# Reading an Antibody Interface with Acylphosphatase

The target is acylphosphatase from Pseudomonas aeruginosa, a small enzyme that hydrolyses acyl phosphates.

Target sequence: MARICLHAYVGGRVQGVGFRQATREEADRLELDGWVRNLDDGRVEVVWEGEEDRAKALERWLGRGPRHAEVSAVEVEQMPLQGIAGFVVRR

The site spans part of a helix, several strands and nearby loops. The binder is an antibody Fv with chains VH and VL.

Starting design: VH: EVQLVQSGAEVKKPGESLKISCKGSGYILADLFFGWVRQMPGKGLEWMGIILPRNSRTRYSPSFQGQVTISADKSITTAYLQWSSLKASDTAMYYCARADGDDGPELFDLWGQGTLVTVSS VL: DIVMTQTPLSSPVTLGQPASISCRSSQSLYVFDVPPELSWLQQRPGQPPRLLIYEVSNRASGVPDRFSGSGAGTDFTLKISRVEAEDVGVYYCMQSTRVPYTFGGGTKVEIK

Structure prediction before any mutation:
Amino acid sequence: MARICLHAYVGGRVQGVGFRQATREEADRLELDGWVRNLDDGRVEVVWEGEEDRAKALERWLGRGPRHAEVSAVEVEQMPLQGIAGFVVRR
Amino acid sequence: EVQLVQSGAEVKKPGESLKISCKGSGYILADLFFGWVRQMPGKGLEWMGIILPRNSRTRYSPSFQGQVTISADKSITTAYLQWSSLKASDTAMYYCARADGDDGPELFDLWGQGTLVTVSS
Amino acid sequence: DIVMTQTPLSSPVTLGQPASISCRSSQSLYVFDVPPELSWLQQRPGQPPRLLIYEVSNRASGVPDRFSGSGAGTDFTLKISRVEAEDVGVYYCMQSTRVPYTFGGGTKVEIK
Repeated sequence: MARICLHAYVGGRVQGVGFRQATREEADRLELDGWVRNLDDGRVEVVWEGEEDRAKALERWLGRGPRHAEVSAVEVEQMPLQGIAGFVVRR
Repeated sequence: EVQLVQSGAEVKKPGESLKISCKGSGYILADLFFGWVRQMPGKGLEWMGIILPRNSRTRYSPSFQGQVTISADKSITTAYLQWSSLKASDTAMYYCARADGDDGPELFDLWGQGTLVTVSS
Repeated sequence: DIVMTQTPLSSPVTLGQPASISCRSSQSLYVFDVPPELSWLQQRPGQPPRLLIYEVSNRASGVPDRFSGSGAGTDFTLKISRVEAEDVGVYYCMQSTRVPYTFGGGTKVEIK
């Protein structure tokens, strides 16, 4: 029942493989709010918030990613709730 | 050209129900949000809530939570705002607006023409 | 809730002269280093609102370059470099970084 906010940097072969769109789809399934973006250094950055069990489910999914991704690292921290509505792909 | 077209003006009595609509015409992406904004006569703008038709999830302003229902029918790209029992204090102009969060957060970049709701006892 | 405070309430301006509108948020509008979702809207008399500026400083499509936005932290400004007759109306800042989304109280621009 507790809502939490998590922030992650995802490393590996994670850009150009549909990672951002797949993350949005999974976040929608899990009823999570937040965003995902590519970083200039090749990582993917994700912020998400919602019900704790669902938020942790997305964390686990990020370790796998979509079919053609090769995830080598997921650096996660918990943060205060941000009050974000919906889940969006950002630039 | 893309437009948001709202249903026509309404004159109602206290206690009556009402559902007003906002239809996207032209090309509307399924990933857009629809928001509702109230403007009471001579007053400023108030955000009422937002819906993402893709998954029907809504977020309401605390001031409007439980006071109205926001819904959508994605098959006809239409958002709705409804009251179960109108009050005289619901007299206002109601605007819908779309939010485009993908690749450029021009939130509320397109607005409907407004629906004037008059509730008089 | 984030309170958006606009000043001035009314801005009578001579045609061709500049106008400047201030908007201050009661809390930071940042989610980490993502730019604030801070917008400026124009509402001409009898018309729906129109987006002028998004993400602090980006002009929306079709908005003349005499409109500019700036700001950092909690302080934001809309400037009109040379006010024209068509610029009469009420201007609102709006934050949509955090639910609930909130508007400033509005600034009426009028020709004196």

Numbering is sequential along each chain; binder residues carry a VH or VL label, and unlabelled residues belong to the target. The site offers acidic side chains (D28, E31, D33), a largely nonpolar patch (H7, W35, V47, M79) and a C-terminal stretch running from L81 to the basic R90 and R91. All structures and outcomes here are computed predictions, with no binding measurements behind them.

Each round modifies the baseline, the best design so far.

## Round 1

Q: What does VH R57->K + VH R59->Y + VL R98->Y do to the starting design?

A: Predicted affinity falls sharply. In the baseline, both VH arginines form salt bridges with D33, VH R59 hydrogen-bonds to the I84 backbone, and VL R98 hydrogen-bonds to Q82. The variant cannot be placed reliably on the target, and no single substitution can be blamed.

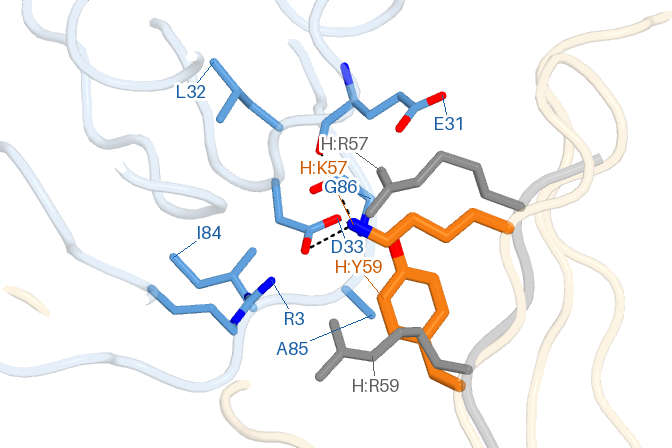
VH R59->Y + VH R57->K near E31, D33 and I84, with old side chains gray, new ones orange and target residues blue. In every panel, a dashed line is a polar contact in that particular model; some don't hold up in repeat predictions, and the text doesn't count them.

## Round 2

Q: How do the same positions take VH R57->M + VH R59->L + VL R98->L?

A: The combination is predicted to be very harmful, and the starting design remains the baseline. No dependable binding arrangement emerges. These nonpolar side chains cannot reproduce the arginines' salt bridges to D33 or their side-chain hydrogen bonds, which plausibly explains the loss.

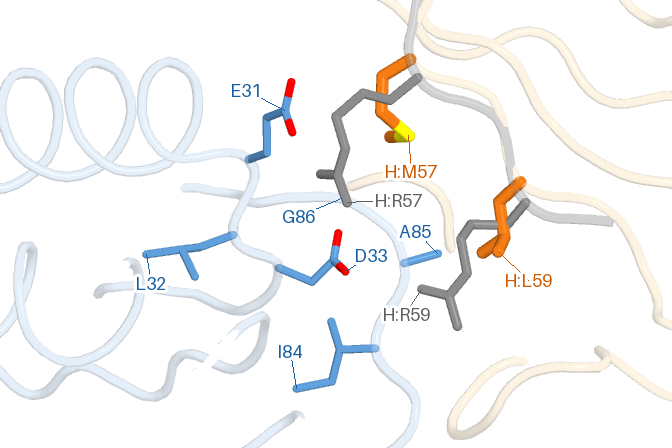
VH R59->L + VH R57->M, overlaid on the baseline pose near E31, D33 and I84.

## Round 3

Q: What follows from VL V34->R, in CDR-L1?

A: Predicted affinity rises, and this becomes the baseline. The valine rests against W35, whereas the arginine lies along R90 despite their shared charge. R90 exchanges its salt bridges with VL E37 and VL E55 for one with VH E106, while VL F32 picks up contact with W35. Arginines can stack when nearby acids offset their charge, so the benefit may come from this wider rearrangement.

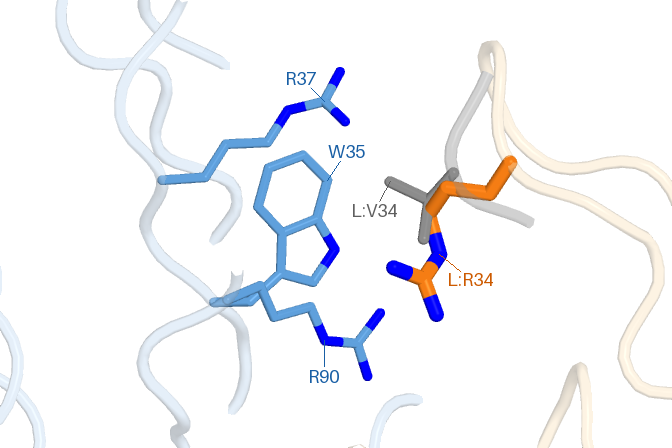
VL V34->R with target residues W35, R37 and R90.

## Round 4

Q: How does VL V99->N, in CDR-L3, fare?

A: It is far inferior by the score. The valine sits against G83, and their backbones share a hydrogen bond; with asparagine, the placement of the antibody becomes uncertain. Asparagine has the same backbone groups, so valine's compact, branched, nonpolar side chain may be what seats this loop.

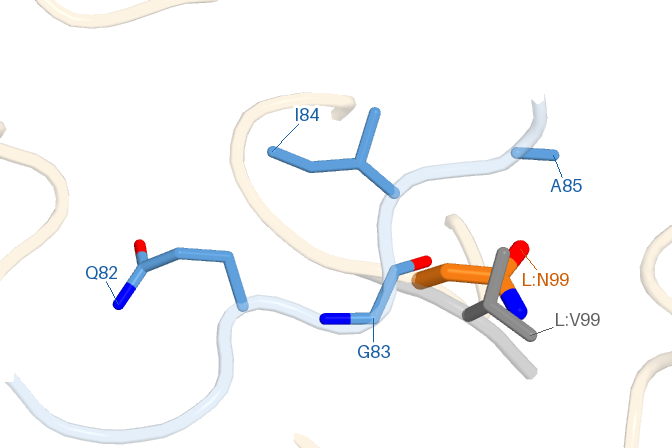
VL V99->N beside the target stretch from Q82 to A85.

## Round 5

Q: What happens with VH R57->Y alone?

A: Predicted affinity falls steeply. This CDR-H2 arginine pairs with D33, leans on E31 and hydrogen-bonds to the E31 backbone. The tyrosine variant yields no trustworthy complex to inspect, but the single change suggests that this acidic patch prefers a long, positively charged partner.

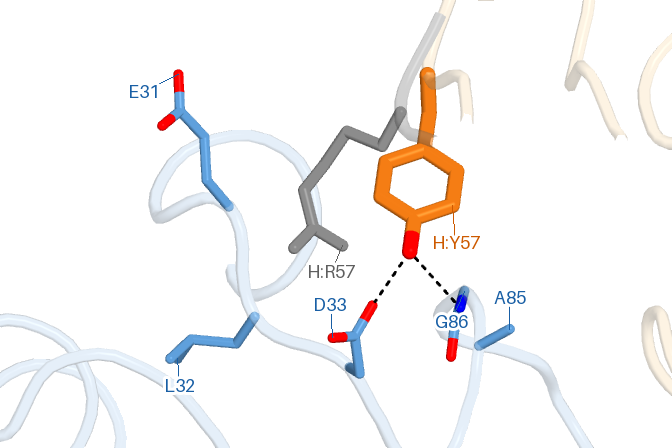
VH R57->Y with target residues E31, D33 and G86.

## Round 6

Q: Where does VH R54->K + VH G101->F + VL V31->N lead?

A: The set is predicted to be harmful. VH R54 makes a salt bridge with D28, lies against R24 and hydrogen-bonds to the F87 backbone, while lysine only grazes D28. VH F101 adds packing on V88, but VH F33 loses its own, and VL position 31 stays marginal. Losing the arginine's network is a plausible cause, though the three effects cannot be separated.

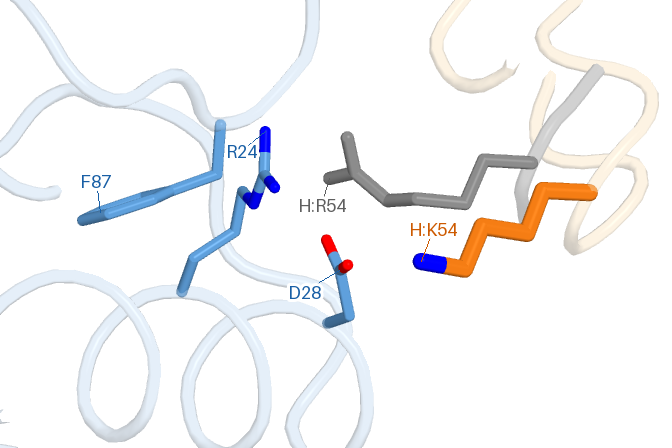
VH R54->K with target residues R24, D28 and F87.

## Round 7

Q: What is the effect of VH D103->Y, in CDR-H3?

A: It is predicted to be harmless but brings no gain, so the round 3 baseline stays. The aspartate only brushes R91 here, and the tyrosine finds no lasting partner. There seems to be little interaction to lose in this setting.

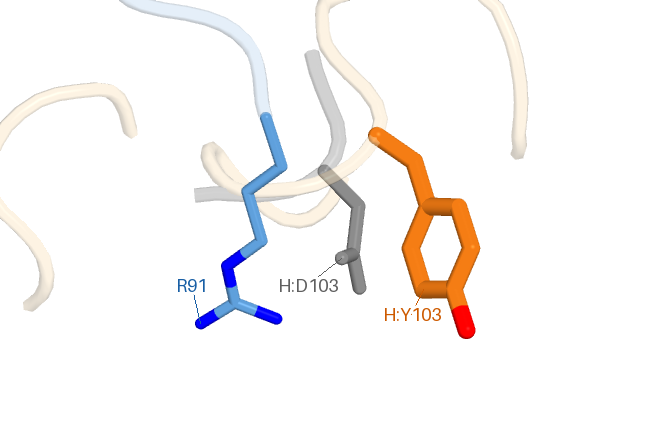
VH D103->Y near target residue R91.

## Round 8

Q: What comes of VH R54->G + VH R59->Q + VH P105->A?

A: By the score, the variant is far inferior. It removes the charges that pair VH R54 with D28 and VH R59 with D33, along with the proline ring resting on A85. Weaker pairing with the acidic patch is a reasonable inference, but the modelled complex is too uncertain to show which loss matters.

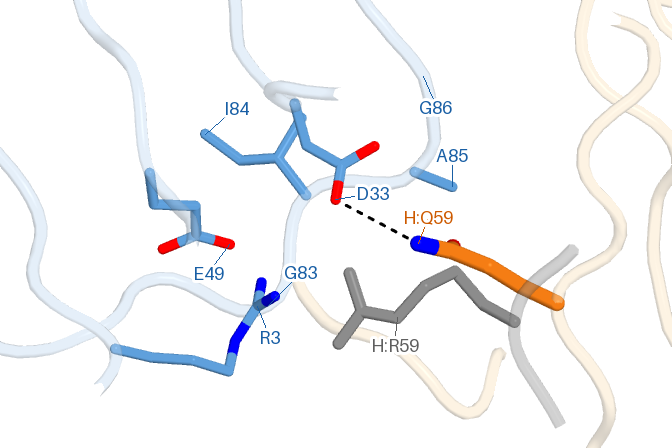
VH R59->Q among target residues R3, D33, I84 and A85.

## Round 9

Q: How does the design respond to VL V99->Y?

A: The substitution is predicted to be severely harmful. Valine's close fit against G83 gives way to a complex with no reliable geometry. Since both a small amide and a large aromatic ring do poorly here, the position probably depends on valine's particular shape.

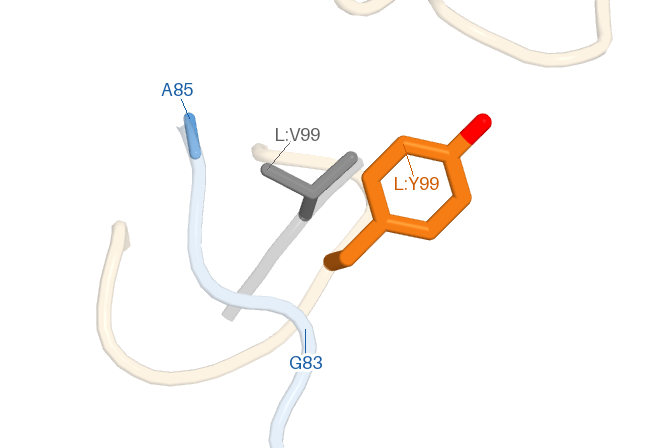
VL V99->Y, overlaid on the baseline pose beside G83 and A85.

## Round 10

Q: What does VH D102->S do in CDR-H3?

A: It is predicted to be helpful and joins VL R34 in the baseline. The aspartate only skims V89 and R91, and serine does much the same, also brushing R90. Elsewhere, VH D31 gains packing on V88 and a hydrogen bond to the V89 backbone, and VH F33 meets A85, although VH E106 loses its salt bridge with R90. The serine's own contacts explain little, so the benefit may be indirect.

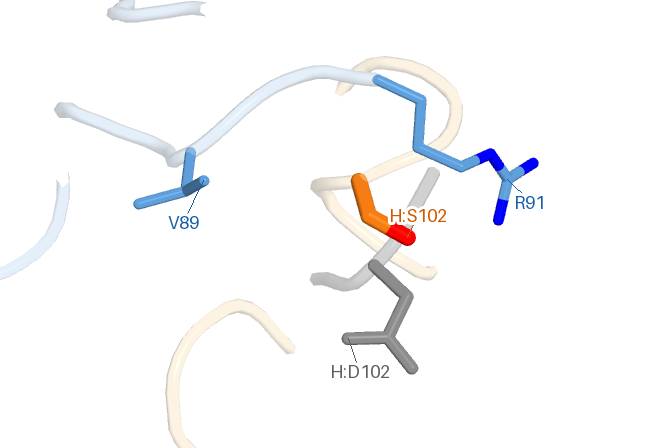
VH D102->S with target residues V89 and R91.

## Round 11

Q: And at the neighbouring position, VH D103->R?

A: Predicted affinity falls. In the current baseline the aspartate forms a salt bridge with R91, which it lacks in round 7. Arginine replaces that pair with two nearby positive charges, and VL D33 also loses a salt bridge with R90. The charge reversal appears to go uncompensated in this setting.

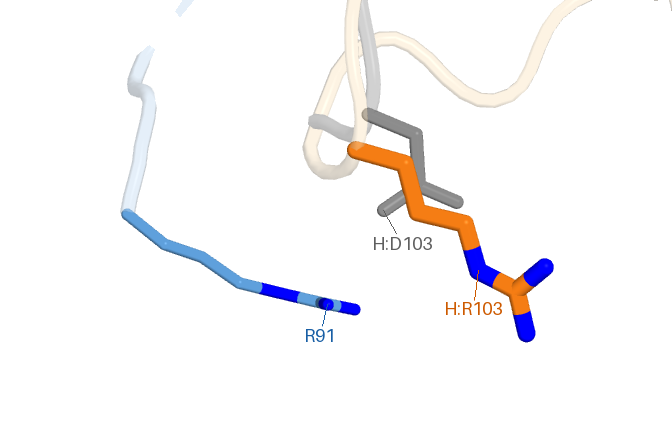
VH D103->R beside target residue R91.

## Round 12

Q: What about VL R98->A, in CDR-L3?

A: Predicted affinity is about unchanged, and the baseline keeps its arginine. By now that residue makes only glancing contact with Q82 and G83, as does alanine. The long charged side chain apparently contributes little here.

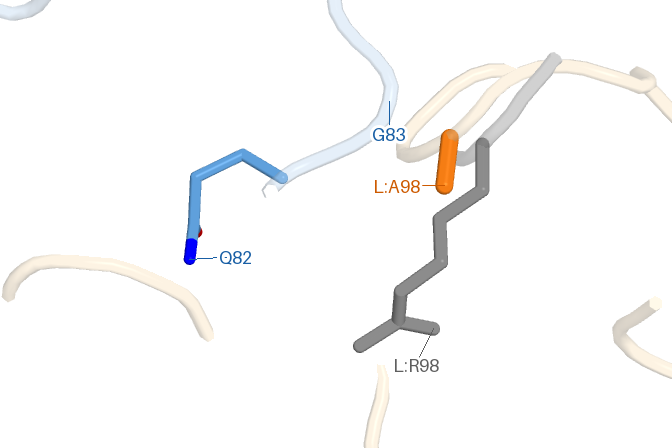
VL R98->A with target residues Q82 and G83.

## Round 13

Q: How does VH A30->R + VL R34->I + VL Y101->F compare?

A: It is far inferior by the score. VL I34 keeps contact with R90 and adds W35 and R37, and VL F101 settles on A85, which the tyrosine hardly reaches. However, VH R30 finds no steady partner, and the contacts that VH D31 and VH F33 gain in round 10 disappear. Extra VL packing may come at the expense of VH, but no one substitution is isolated.

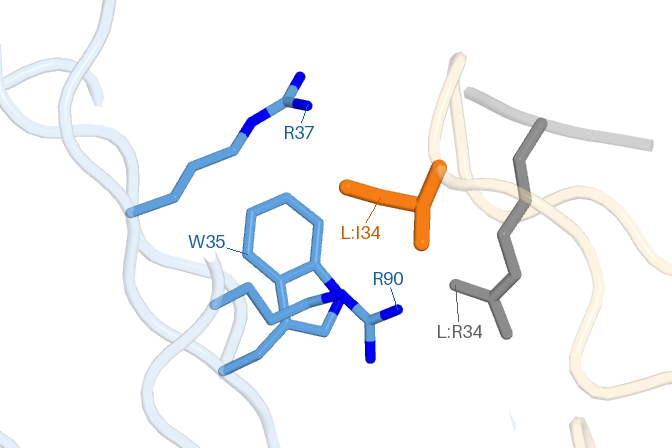
VL R34->I with target residues W35, R37 and R90.

## Round 14

Q: What results from VH D103->R + VL F32->L + VL R98->Y?

A: The combination is superior by the score, and all three enter the baseline. VL Y98 lies against L81 and Q82, where the arginine makes scant contact. VL L32 keeps H7 and M79 but gives up W35, V47 and Q82. VH R103 again loses the salt bridge with R91, but now its backbone hydrogen-bonds to R90. A substitution that is harmful alone can thus belong to a helpful set, though this round cannot apportion the credit.

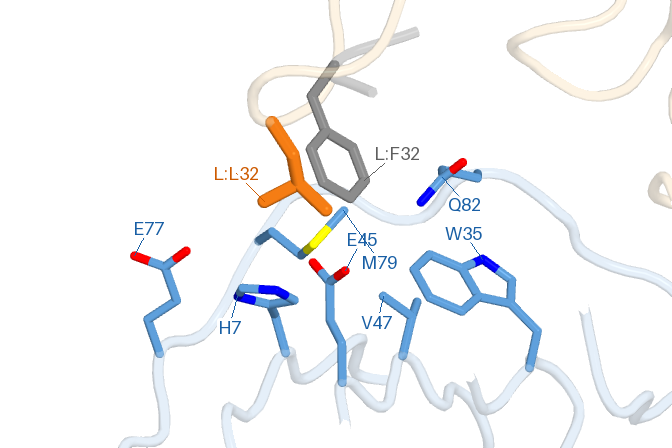
VL F32->L among target residues H7, W35, V47 and M79.

## Round 15

Q: What happens on reverting one position, VL Y98->R?

A: Predicted affinity falls, so tyrosine stays. Arginine still touches Q82 but trades packing on L81 for a hydrogen bond to its backbone, while VH L52 and VH R57 lose contact with G86. This single change supports a contribution from the tyrosine, probably through the broad surface its ring offers the target loop.

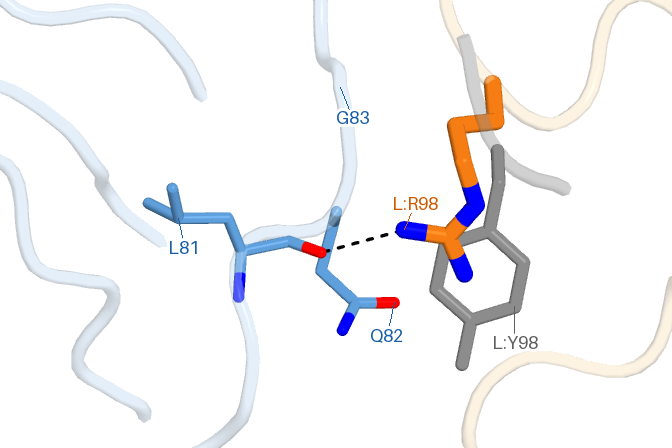
VL Y98->R with target residues L81, Q82 and G83.

## What the predictions favor

The best design is the round 14 variant, far superior to the start by the score and with a confidently modelled interface. It carries VH D102->S + VH D103->R + VL F32->L + VL V34->R + VL R98->Y.

Final design: VH: EVQLVQSGAEVKKPGESLKISCKGSGYILADLFFGWVRQMPGKGLEWMGIILPRNSRTRYSPSFQGQVTISADKSITTAYLQWSSLKASDTAMYYCARADGSRGPELFDLWGQGTLVTVSS VL: DIVMTQTPLSSPVTLGQPASISCRSSQSLYVLDRPPELSWLQQRPGQPPRLLIYEVSNRASGVPDRFSGSGAGTDFTLKISRVEAEDVGVYYCMQSTYVPYTFGGGTKVEIK

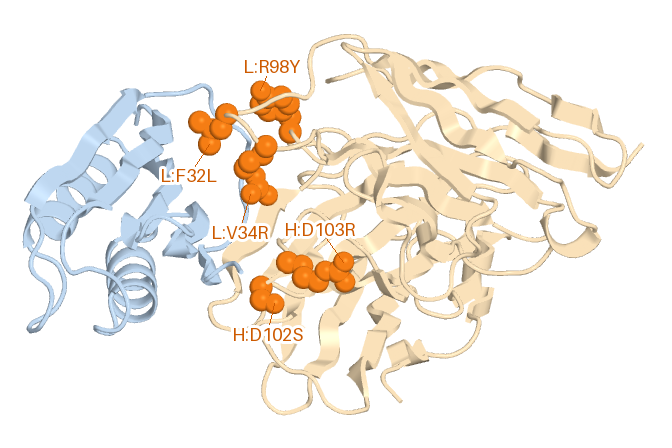
The whole final complex, with the target pale blue, the binder pale orange and side chains that differ from the start as orange spheres.

The predictions favor arginines in CDR-H2: VH R54 pairing with D28, VH R57 with D33, and VH R59 hydrogen-bonding to the target backbone. The evidence is clearest for VH R57, the only one replaced alone. Against the loop from L81 to G83, they favor an aromatic ring at VL 98 and a compact valine at VL 99. Nonpolar contacts from VH F33 to A85 and V88, and from VL L32 to H7 and M79, fill out the interface.

Near the basic C-terminus, charge alone is a poor guide. The predictions prefer arginine at VL 34 and serine at VH 102, with VH E106 supplying an acid for R90; arginine at VH 103 is supported only alongside its round 14 partners. Above all, they argue against stripping the CDR-H2 arginines or putting a polar or bulky side chain at VL 99.